The target is the conjugal transfer protein TraC from Stenotrophomonas acidaminiphila.

Target sequence: MNMTMTDHEYEHEHTLRSPRYALLQSCQECWKCHRATPVVGFLVPAGHETLWVDDDPGQDEWERQDCASLVSNISRLAPAALARARSLSPHYGLGRTKTGGTYLMNSCAHCRAAQGDFFLYSEPDGAFFPTTPEGLDRIRVIPVEEAFACYGDQGYGTVSEELGHRAW

Starting minibinder sequence: RIYIKTFRIRDGYEFEIFFDEDADRIRIDVYDFGDYVKVRIRTSYGGRRREIEIYFMDDGKIYIIFYNYR

Here is the predicted structure of the unmutated complex.
Amino acid sequence: MNMTMTDHEYEHEHTLRSPRYALLQSCQECWKCHRATPVVGFLVPAGHETLWVDDDPGQDEWERQDCASLVSNISRLAPAALARARSLSPHYGLGRTKTGGTYLMNSCAHCRAAQGDFFLYSEPDGAFFPTTPEGLDRIRVIPVEEAFACYGDQGYGTVSEELGHRAW
Amino acid sequence: RIYIKTFRIRDGYEFEIFFDEDADRIRIDVYDFGDYVKVRIRTSYGGRRREIEIYFMDDGKIYIIFYNYR
């Protein structure tokens, strides 16, 4: 038995795939300079798939997801989608967290401070976690009829369902 | 699939969580931020990790986010 290998994890280019997606654009108050900065994100429709990586070799499986979903903690992204995101926000790119992890993150257009995904997606009133109609309306949703693939997290619920209705 | 029904009650919150899958471990954390309460439910099964976050806002709104981690 090959006890030294978790080859399927190292061989997985992506953990999320979709035949189409939407770019998201909104504004975040920068935690460092307190100026409003544009931020970008991604939304994938119902029917996208995520990869379940099993501890047992050969048991990985793609699972279809039933809800429009926000994508975060992205460390690898299809080049076309990255190019589109960077055209909206040139400071979107690989960044390092305080805990040493890396992922594609937004940076303040003014002071270049990293605007980590936690502040955008996991904190009420973050750019992609609006708790008011005004916050929700601030999010620009740009459908893209191109395949999407990334190595990242999938999240769905109250906000992503509303955004999905605006996109598709 | 995991379902949640939530209720605001006099002294806190009550919620029912329904699982249609197994879990080796379930961890629940509750955070009181003053203007909202966050409940974080993390599950694992055979290396698969999911998370549910429930936000109980002071104005009575409830936000729910389900995560599938990479």
């Amino acid at each position: 038995m090959n006890m030294t290998m978790t080859d399927h994890e190292y061989e997985h280019e992506h953990t999320l795939r979709s035949p189409r997606y939407a770019l998201l654009q909104s504004c975040q108050e920068c935690w460092k300079c307190h100026r409003a900065t544009p931020v970008v994100g991604f939304l994938v429709p119902a029917g996208h798939e995520t990869l379940w990586v099993d501890d047992d070799p050969g048991q990985d499986e793609w699972e279809r997801q039933d809800c429009a979903s926000l994508v975060s903690n992205i460390s690898r992204l299809a080049p076309a989608a990255l190019a589109r995101a960077r055209s909206l926000s040139p400071h979107y790119g690989l960044g390092r967290t305080k805990t040493g992890g890396t992922y594609l993150m937004n940076s303040c257009a003014h002071c270049r401070a990293a605007q980590g995904d936690f502040f955008l997606y996991s904190e009420p009133d973050g750019a992609f976690f609006p708790t008011t109609p005004e916050g929700l309306d601030r999010i620009r949703v740009i459908p893209v009829e191109e395949a999407f693939a990334c190595y990242g997290d999938q999240g769905y619920g109250t906000v992503s369902e509303e955004l999905g209705h605006r996109a598709w | 699939r995991i379902y949640i029904k939530t209720f605001r009650i006099r002294d806190g919150y009550e919620f029912e969580i329904f699982f249609d899958e197994d879990a080796d471990r379930i961890r629940i954390d509750v955070y009181d931020f003053g203007d909202y309460v966050k409940v974080r439910i993390r599950t694992s099964y055979g290396g698969r990790r999911r998370e549910i976050e429930i936000y109980f806002m002071d104005d009575g709104k409830i936000y729910i986010i389900f995560y599938n981690y990479r």

Nothing here has been measured: all structures and effects on binding are computed predictions.

The first mutant combines G47R and Y67I. The binder's G47 lies in a loop that grazes target D55, while Y67, on its sixth strand, hydrogen-bonds to target S122 and rests against G155. The verdict on this variant is that it is predicted to bind better. R47 now lies against target V53, whereas I67 only brushes the target, and binder Y63 and I64 lose their hold on target T158. The added loop contact may outweigh these losses, although neither swap is tested alone. Both are carried into the working design.

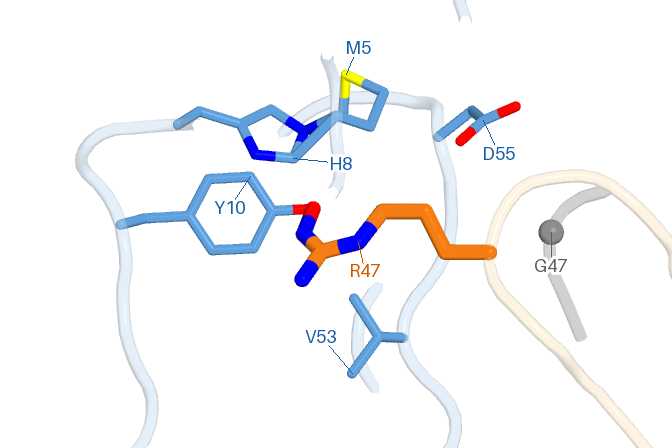
G47R near target V53 and D55, with the old residue in gray, the new one in orange and target residues in blue. The close-ups each come from a single predicted structure, whose polar contacts are dashed; the discussion ignores those that don't recur across predictions.

The next mutant pairs Y36F with R70S. Y36, on the fourth strand, touches target P124. R70, the binder's last residue, lies against target Y151 and G152 and hydrogen-bonds to N73, S75 and D153. As a result of these swaps, much predicted affinity is lost. No reliable binding arrangement emerges. Serine is probably too short to replace arginine's contacts, but the missing hydroxyl at position 36 may also matter.

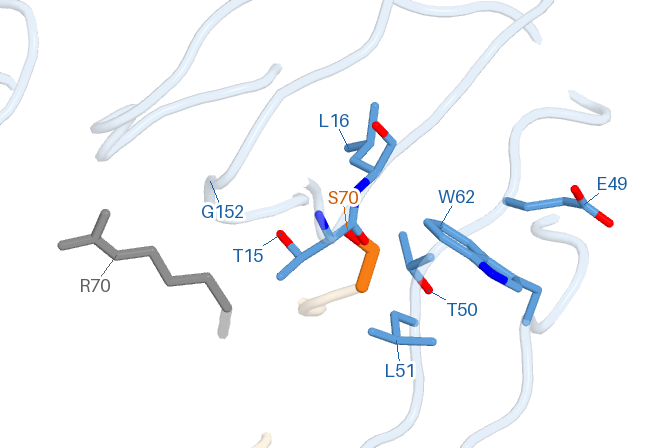
R70S, overlaid on the earlier pose, near target T15, L51 and G152.

R47Q and R50Q each remove a positive charge. R47 touches target V53, and R50, on the fifth strand, forms a salt bridge with target E63. With both glutamines, the binder is expected to grip far less well. It cannot be placed on the target with confidence. Weaker attraction to an acidic surface is a possible cause, though the loss cannot be assigned to either swap.

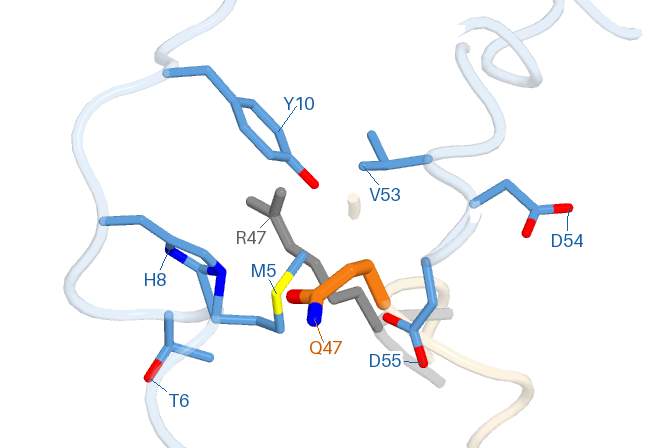
R47Q, overlaid on the earlier pose, near target V53, D54 and D55.

R47V alters the same loop contact with target V53, this time alongside N68L. On the sixth strand, N68 hydrogen-bonds to target Q154 through both backbone and side chain. The prediction for this variant is much weaker binding. Its position is too uncertain for contacts to be read. Both new side chains are nonpolar, so lost polar interactions may contribute.

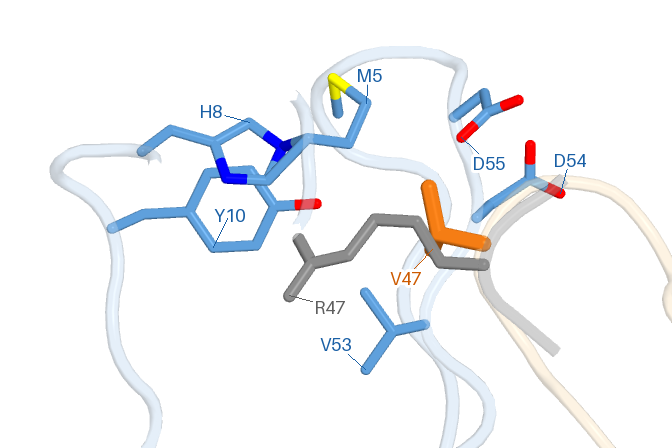
R47V, overlaid on the earlier pose, beside target H8, V53 and D55.

K38H and I67V change residues in light contact: K38, on the fourth strand, skims target F118 and S122, and I67 skims target D153 to G155. As a result of the pair, computed affinity falls sharply. H38 has no lasting partner, while V67 settles against target D153. These small contact changes do not explain so large a loss.

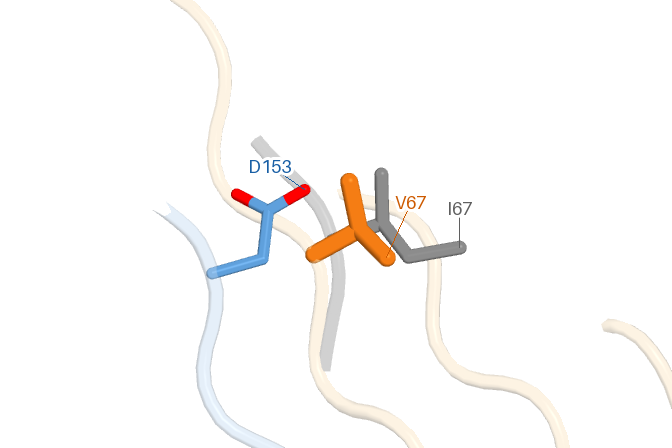
I67V beside target D153, with the old binder overlaid on the new pose.

F66Y and Y69R lie near the binder's C terminus. F66 pairs its backbone with target Y156 and leans on that residue, while Y69, in the terminal loop, rests on target D153. With these swaps, the modelled binder grips the target better. Y66 keeps the contacts of phenylalanine, R69 adds a salt bridge to target D153, and binder Y55 gains packing against target S122. Matching a positive side chain to the aspartate is a plausible reason, though the swaps arrive together. Both join the working design.

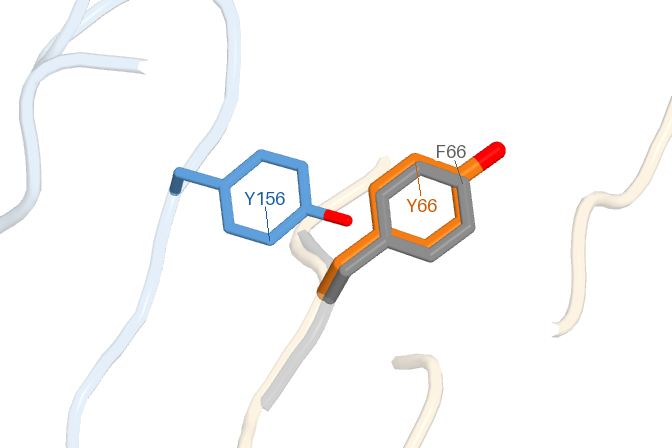
F66Y beside target Y156.

Y63S comes with R70H. Y63, on the sixth strand, lies against target F129 and T131 and hydrogen-bonds to the T131 backbone; R70 holds the target site around N73, S75 and Y151. This mutant is predicted to bind far worse. No dependable complex is obtained. Histidine lacks arginine's reach and serine offers little packing surface, so either could be responsible.

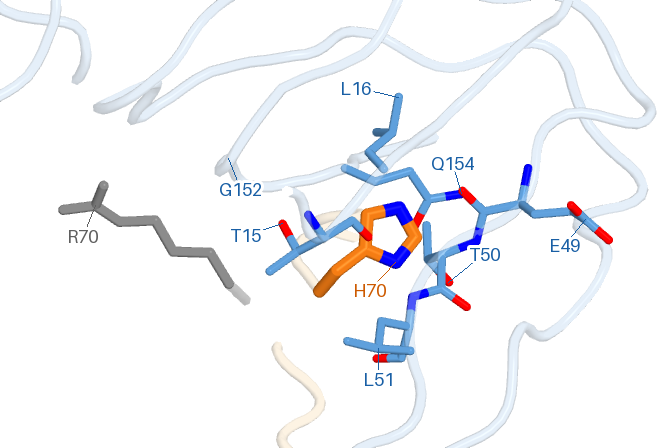
R70H, overlaid on the earlier pose, near target T15, G152 and Q154.

F15I changes a second-strand residue with no stable target contact, while R50Q replaces the arginine that touches target W52 and pairs with target E63. As a result of these swaps, predicted affinity is neither gained nor lost, and the working design stays as it is. Neither new residue engages the target steadily, which suggests that this salt bridge is dispensable in the present background.

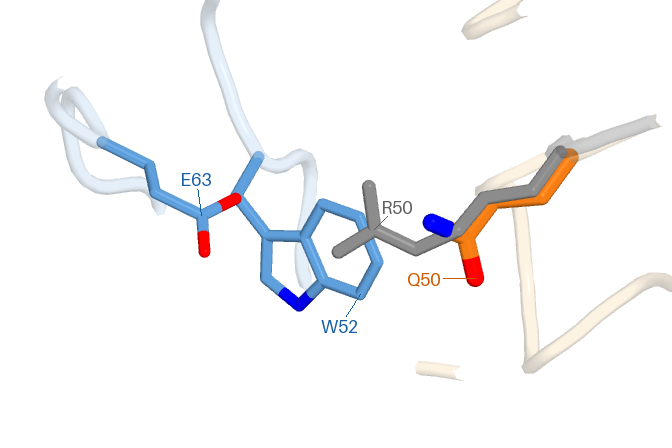
R50Q near target W52 and E63.

R1G removes an N-terminal side chain that grazes target Q65 and Y156, and Y63F removes the hydroxyl that bonds to the backbone of target T131. With both, the binder is expected to grip about as well as before, and neither is kept. F63 still covers target F129 and T131, although binder R50 leaves target W52. Binder K61 now bonds to the target's T131 backbone, perhaps standing in for the hydroxyl.

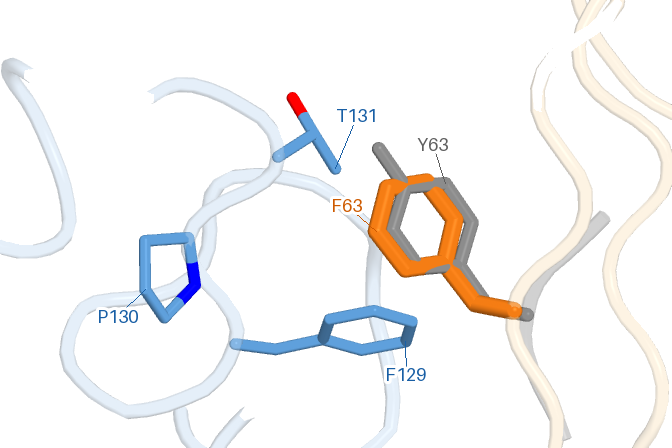
Y63F against target F129, P130 and T131.

R1S and Y63L revisit those positions, replacing the lightly engaged arginine and the ring that covers target F129 and T131. The computed result for this variant is roughly unchanged binding, and it is set aside. S1 has no steady partner, L63 retains contact with target F129, and binder K61 again bonds to target T131. An aromatic ring at position 63 appears unnecessary.

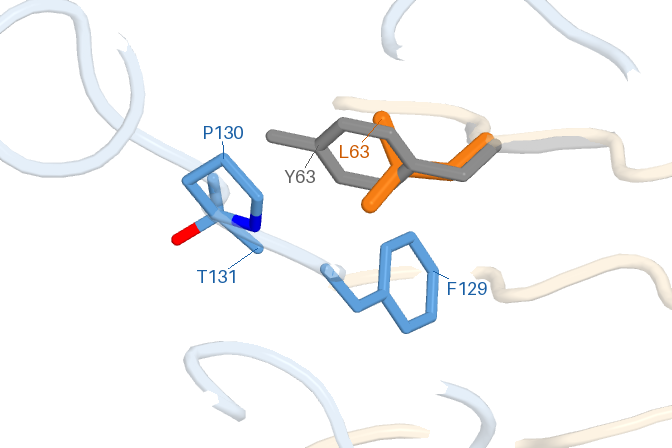
Y63L against target F129, P130 and T131.

G46R puts a side chain on a loop glycine that brushes target D55, and N68Q lengthens the amide that bonds to target Q154. As a result, modelled affinity stays about level, and the swaps are not adopted. R46 forms a salt bridge with target D54. Q68 keeps the backbone pairing with target Q154 but turns its side chain to target T50 and the L51 backbone. New polar contacts need not bring a net gain, possibly because they displace favorable interactions with water.

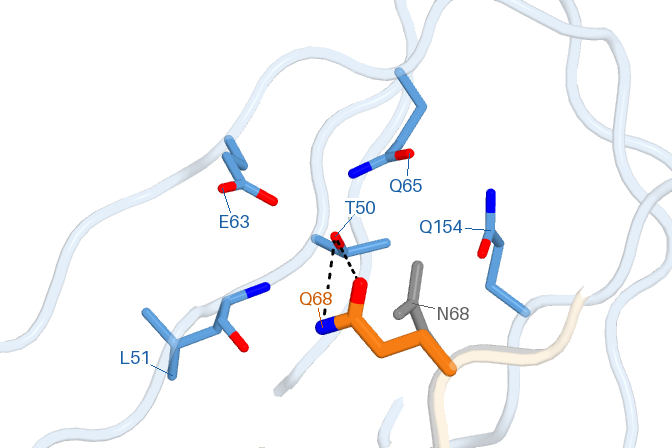
N68Q among target T50, L51 and Q154.

Y63L returns in combination with I67L. The tyrosine sits on target F129 and T131, and the isoleucine lightly touches target Q154 and G155. With the two leucines, the predicted grip is much weaker. L63 meets target F129 and L67 meets D153, but the whole binder shifts. Despite some new contacts, its R47, R48 and R50 lose their respective interactions with target V53, W52 and E63. Since Y63L is tolerated alongside R1S, suspicion falls on I67L or the combination; isoleucine's particular shape may help seat the strand.

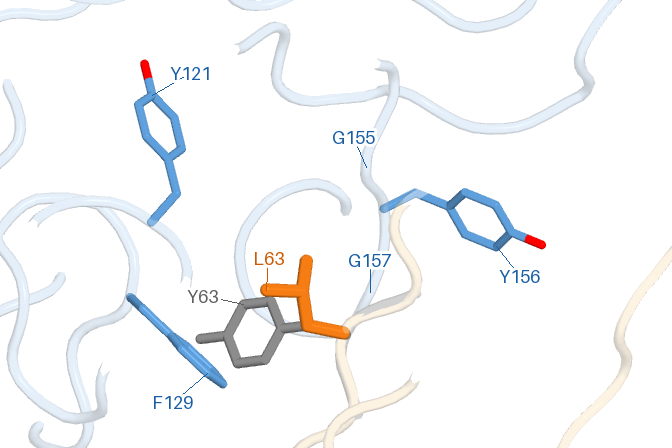
Y63L near target Y121, F129 and Y156, with the old binder overlaid on the new pose.

R47Q is next paired with I64T. In the working design, R47 forms a salt bridge with target E11, touches V53 and bonds to the D54 backbone. I64, on the sixth strand, skims target Y156 to T158. This mutant is predicted to bind about the same and is not retained. Q47 lies against target H8 and V53, T64 remains peripheral, and binder R50 slips off target W52. A long neutral side chain apparently can serve at position 47 here.

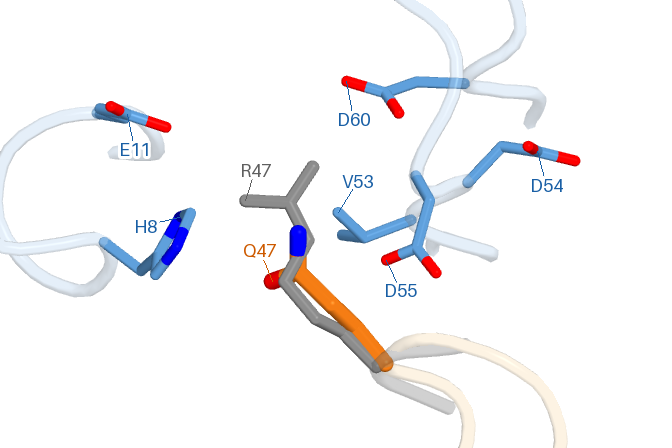
R47Q among target H8, E11, V53 and D54.

E21D shortens a loop residue resting on target W52, and Y66F restores phenylalanine opposite target Y156. As a result of these swaps, computed affinity hardly moves, and the working design stands. D21 loses steady contact, F66 preserves both pairing and packing, and the backbone of binder R47 gains a bond to target D55. The hydroxyl at position 66 seems to matter little, which points to Y69R as the likelier source of their earlier joint gain.

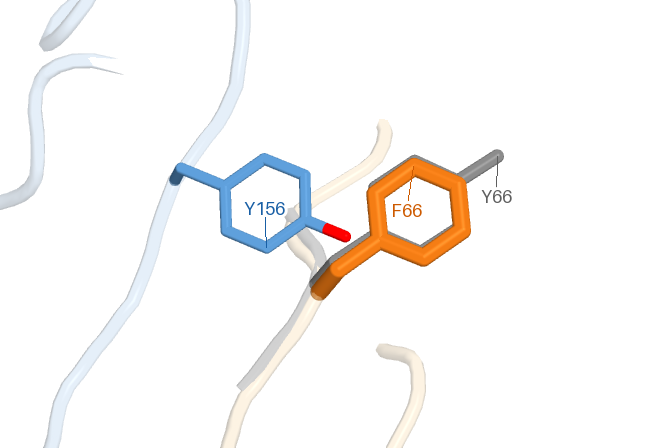
Y66F beside target Y156.

Y63W enlarges the ring lying on target F129 and T131, while I64G strips the neighboring side chain near target Y156 to T158. With this pair, the binder is expected to grip far more weakly. No trustworthy placement is found. Glycine may loosen the strand, or tryptophan may crowd the site; this mutant cannot distinguish the two.

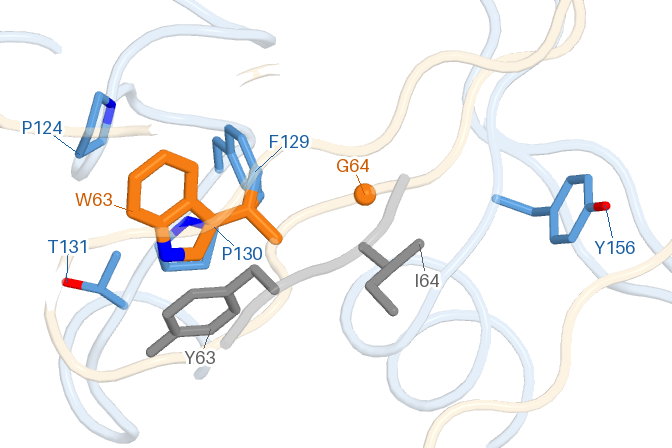
Y63W and I64G near target F129, T131 and Y156.

R48E and N68D introduce acids in place of a fifth-strand arginine that lies on target W52 and the asparagine bonded to target Q154. The prediction for this variant is a large drop in binding. E48 still touches target W52 and adds contacts with V53, but D68 keeps only its backbone bond to target Q154. Binder R70 also loses target N73, and binder Y55 its packing on target S122. Added negative charge probably suits this acidic target poorly.

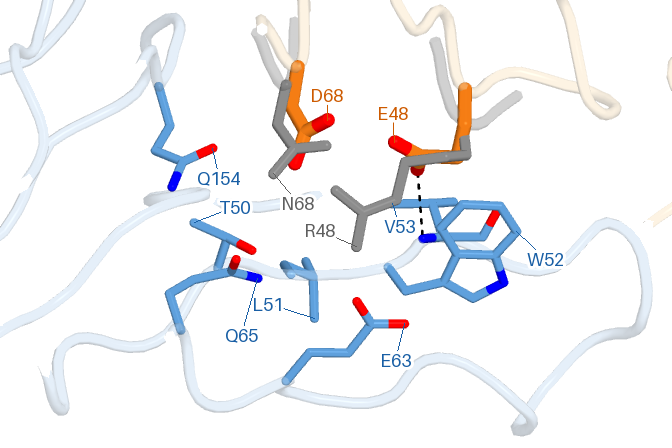
R48E and N68D near target W52, V53, E63 and Q154.

R47E reverses the charge facing target E11, and R70L replaces the arginine bonded to target N73, S75 and D153. As a result of these swaps, predicted affinity is lost, though less severely than with the preceding pair. E47 still touches target V53 and bonds through its backbone to D55, but its charge sits near target E9 and D55. L70 rests on target T15 and Y151 without hydrogen bonds. Repulsion and the loss of polar anchoring may both contribute.

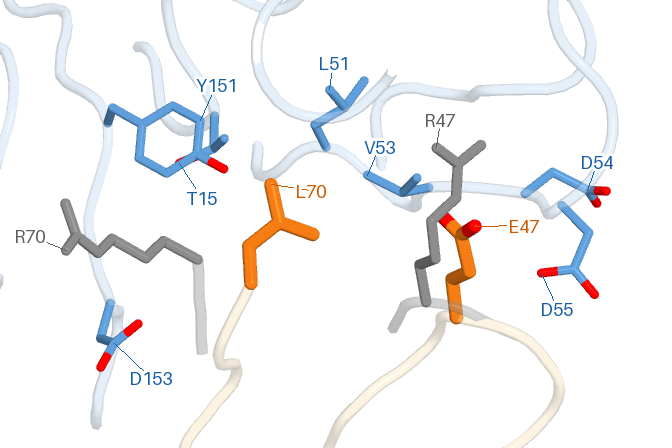
R70L and R47E near target T15, Y151, V53 and D55.

E53N changes a fifth-strand residue that grazes target S122, and Y63E puts an acid in place of the ring on target F129 and T131. With these swaps, the modelled binder grips about the same, and neither is carried forward. N53 has no consistent contact, while the binder's new glutamate still lies against target F129. Its methylene groups may supply enough of the packing.

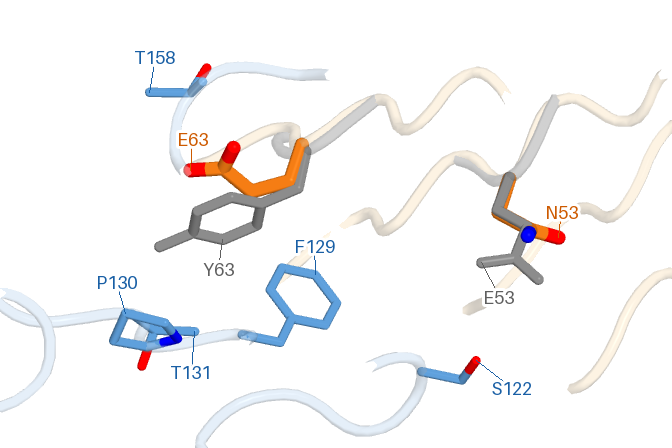
Y63E and E53N near target S122, F129 and T131.

The best design overall carries G47R, F66Y, Y67I and Y69R. It is predicted to bind far better than the starting design, with a confidently modelled interface.

Final sequence: RIYIKTFRIRDGYEFEIFFDEDADRIRIDVYDFGDYVKVRIRTSYGRRRREIEIYFMDDGKIYIIYINRR

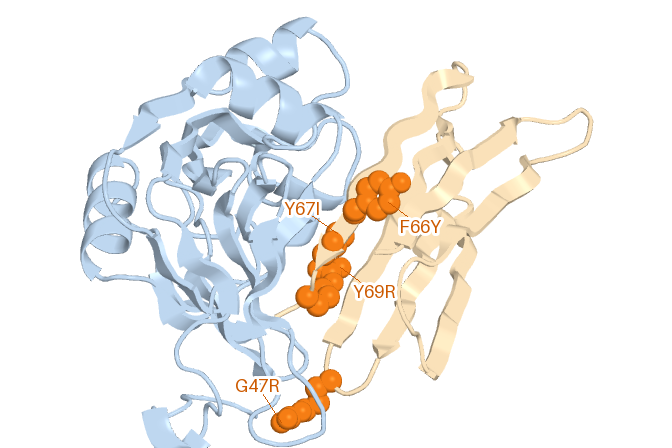
The final complex, with the target in pale blue, the binder in pale orange and side chains that differ from the start as orange spheres.

The predictions favor a binder whose sixth strand pairs with target Q154 and Y156, with an aromatic ring at binder position 66, isoleucine at 67 and a neutral amide at 68. Beyond that strand, they favor arginine at 69 for target D153 and arginine at 70 for target N73, S75 and Y151. Every mutant replacing R70 fares worse, although each carries another swap.

Binder Y36, Y55, M57, Y63 and I65 cover the target's nonpolar patch at P124 and F129; at position 63, phenylalanine, leucine or glutamate can also serve. Binder R47, R48 and R50 meet target W52, V53 and the surrounding acids. Once Y66 and R69 are present, glutamine is tolerated at either 47 or 50.

With the caution that all swaps come in pairs, the predictions argue against acids at binder positions 47, 48 and 68, valine at 47 with leucine at 68, tryptophan at 63 with glycine at 64, and even seemingly mild exchanges of I67 for valine or leucine.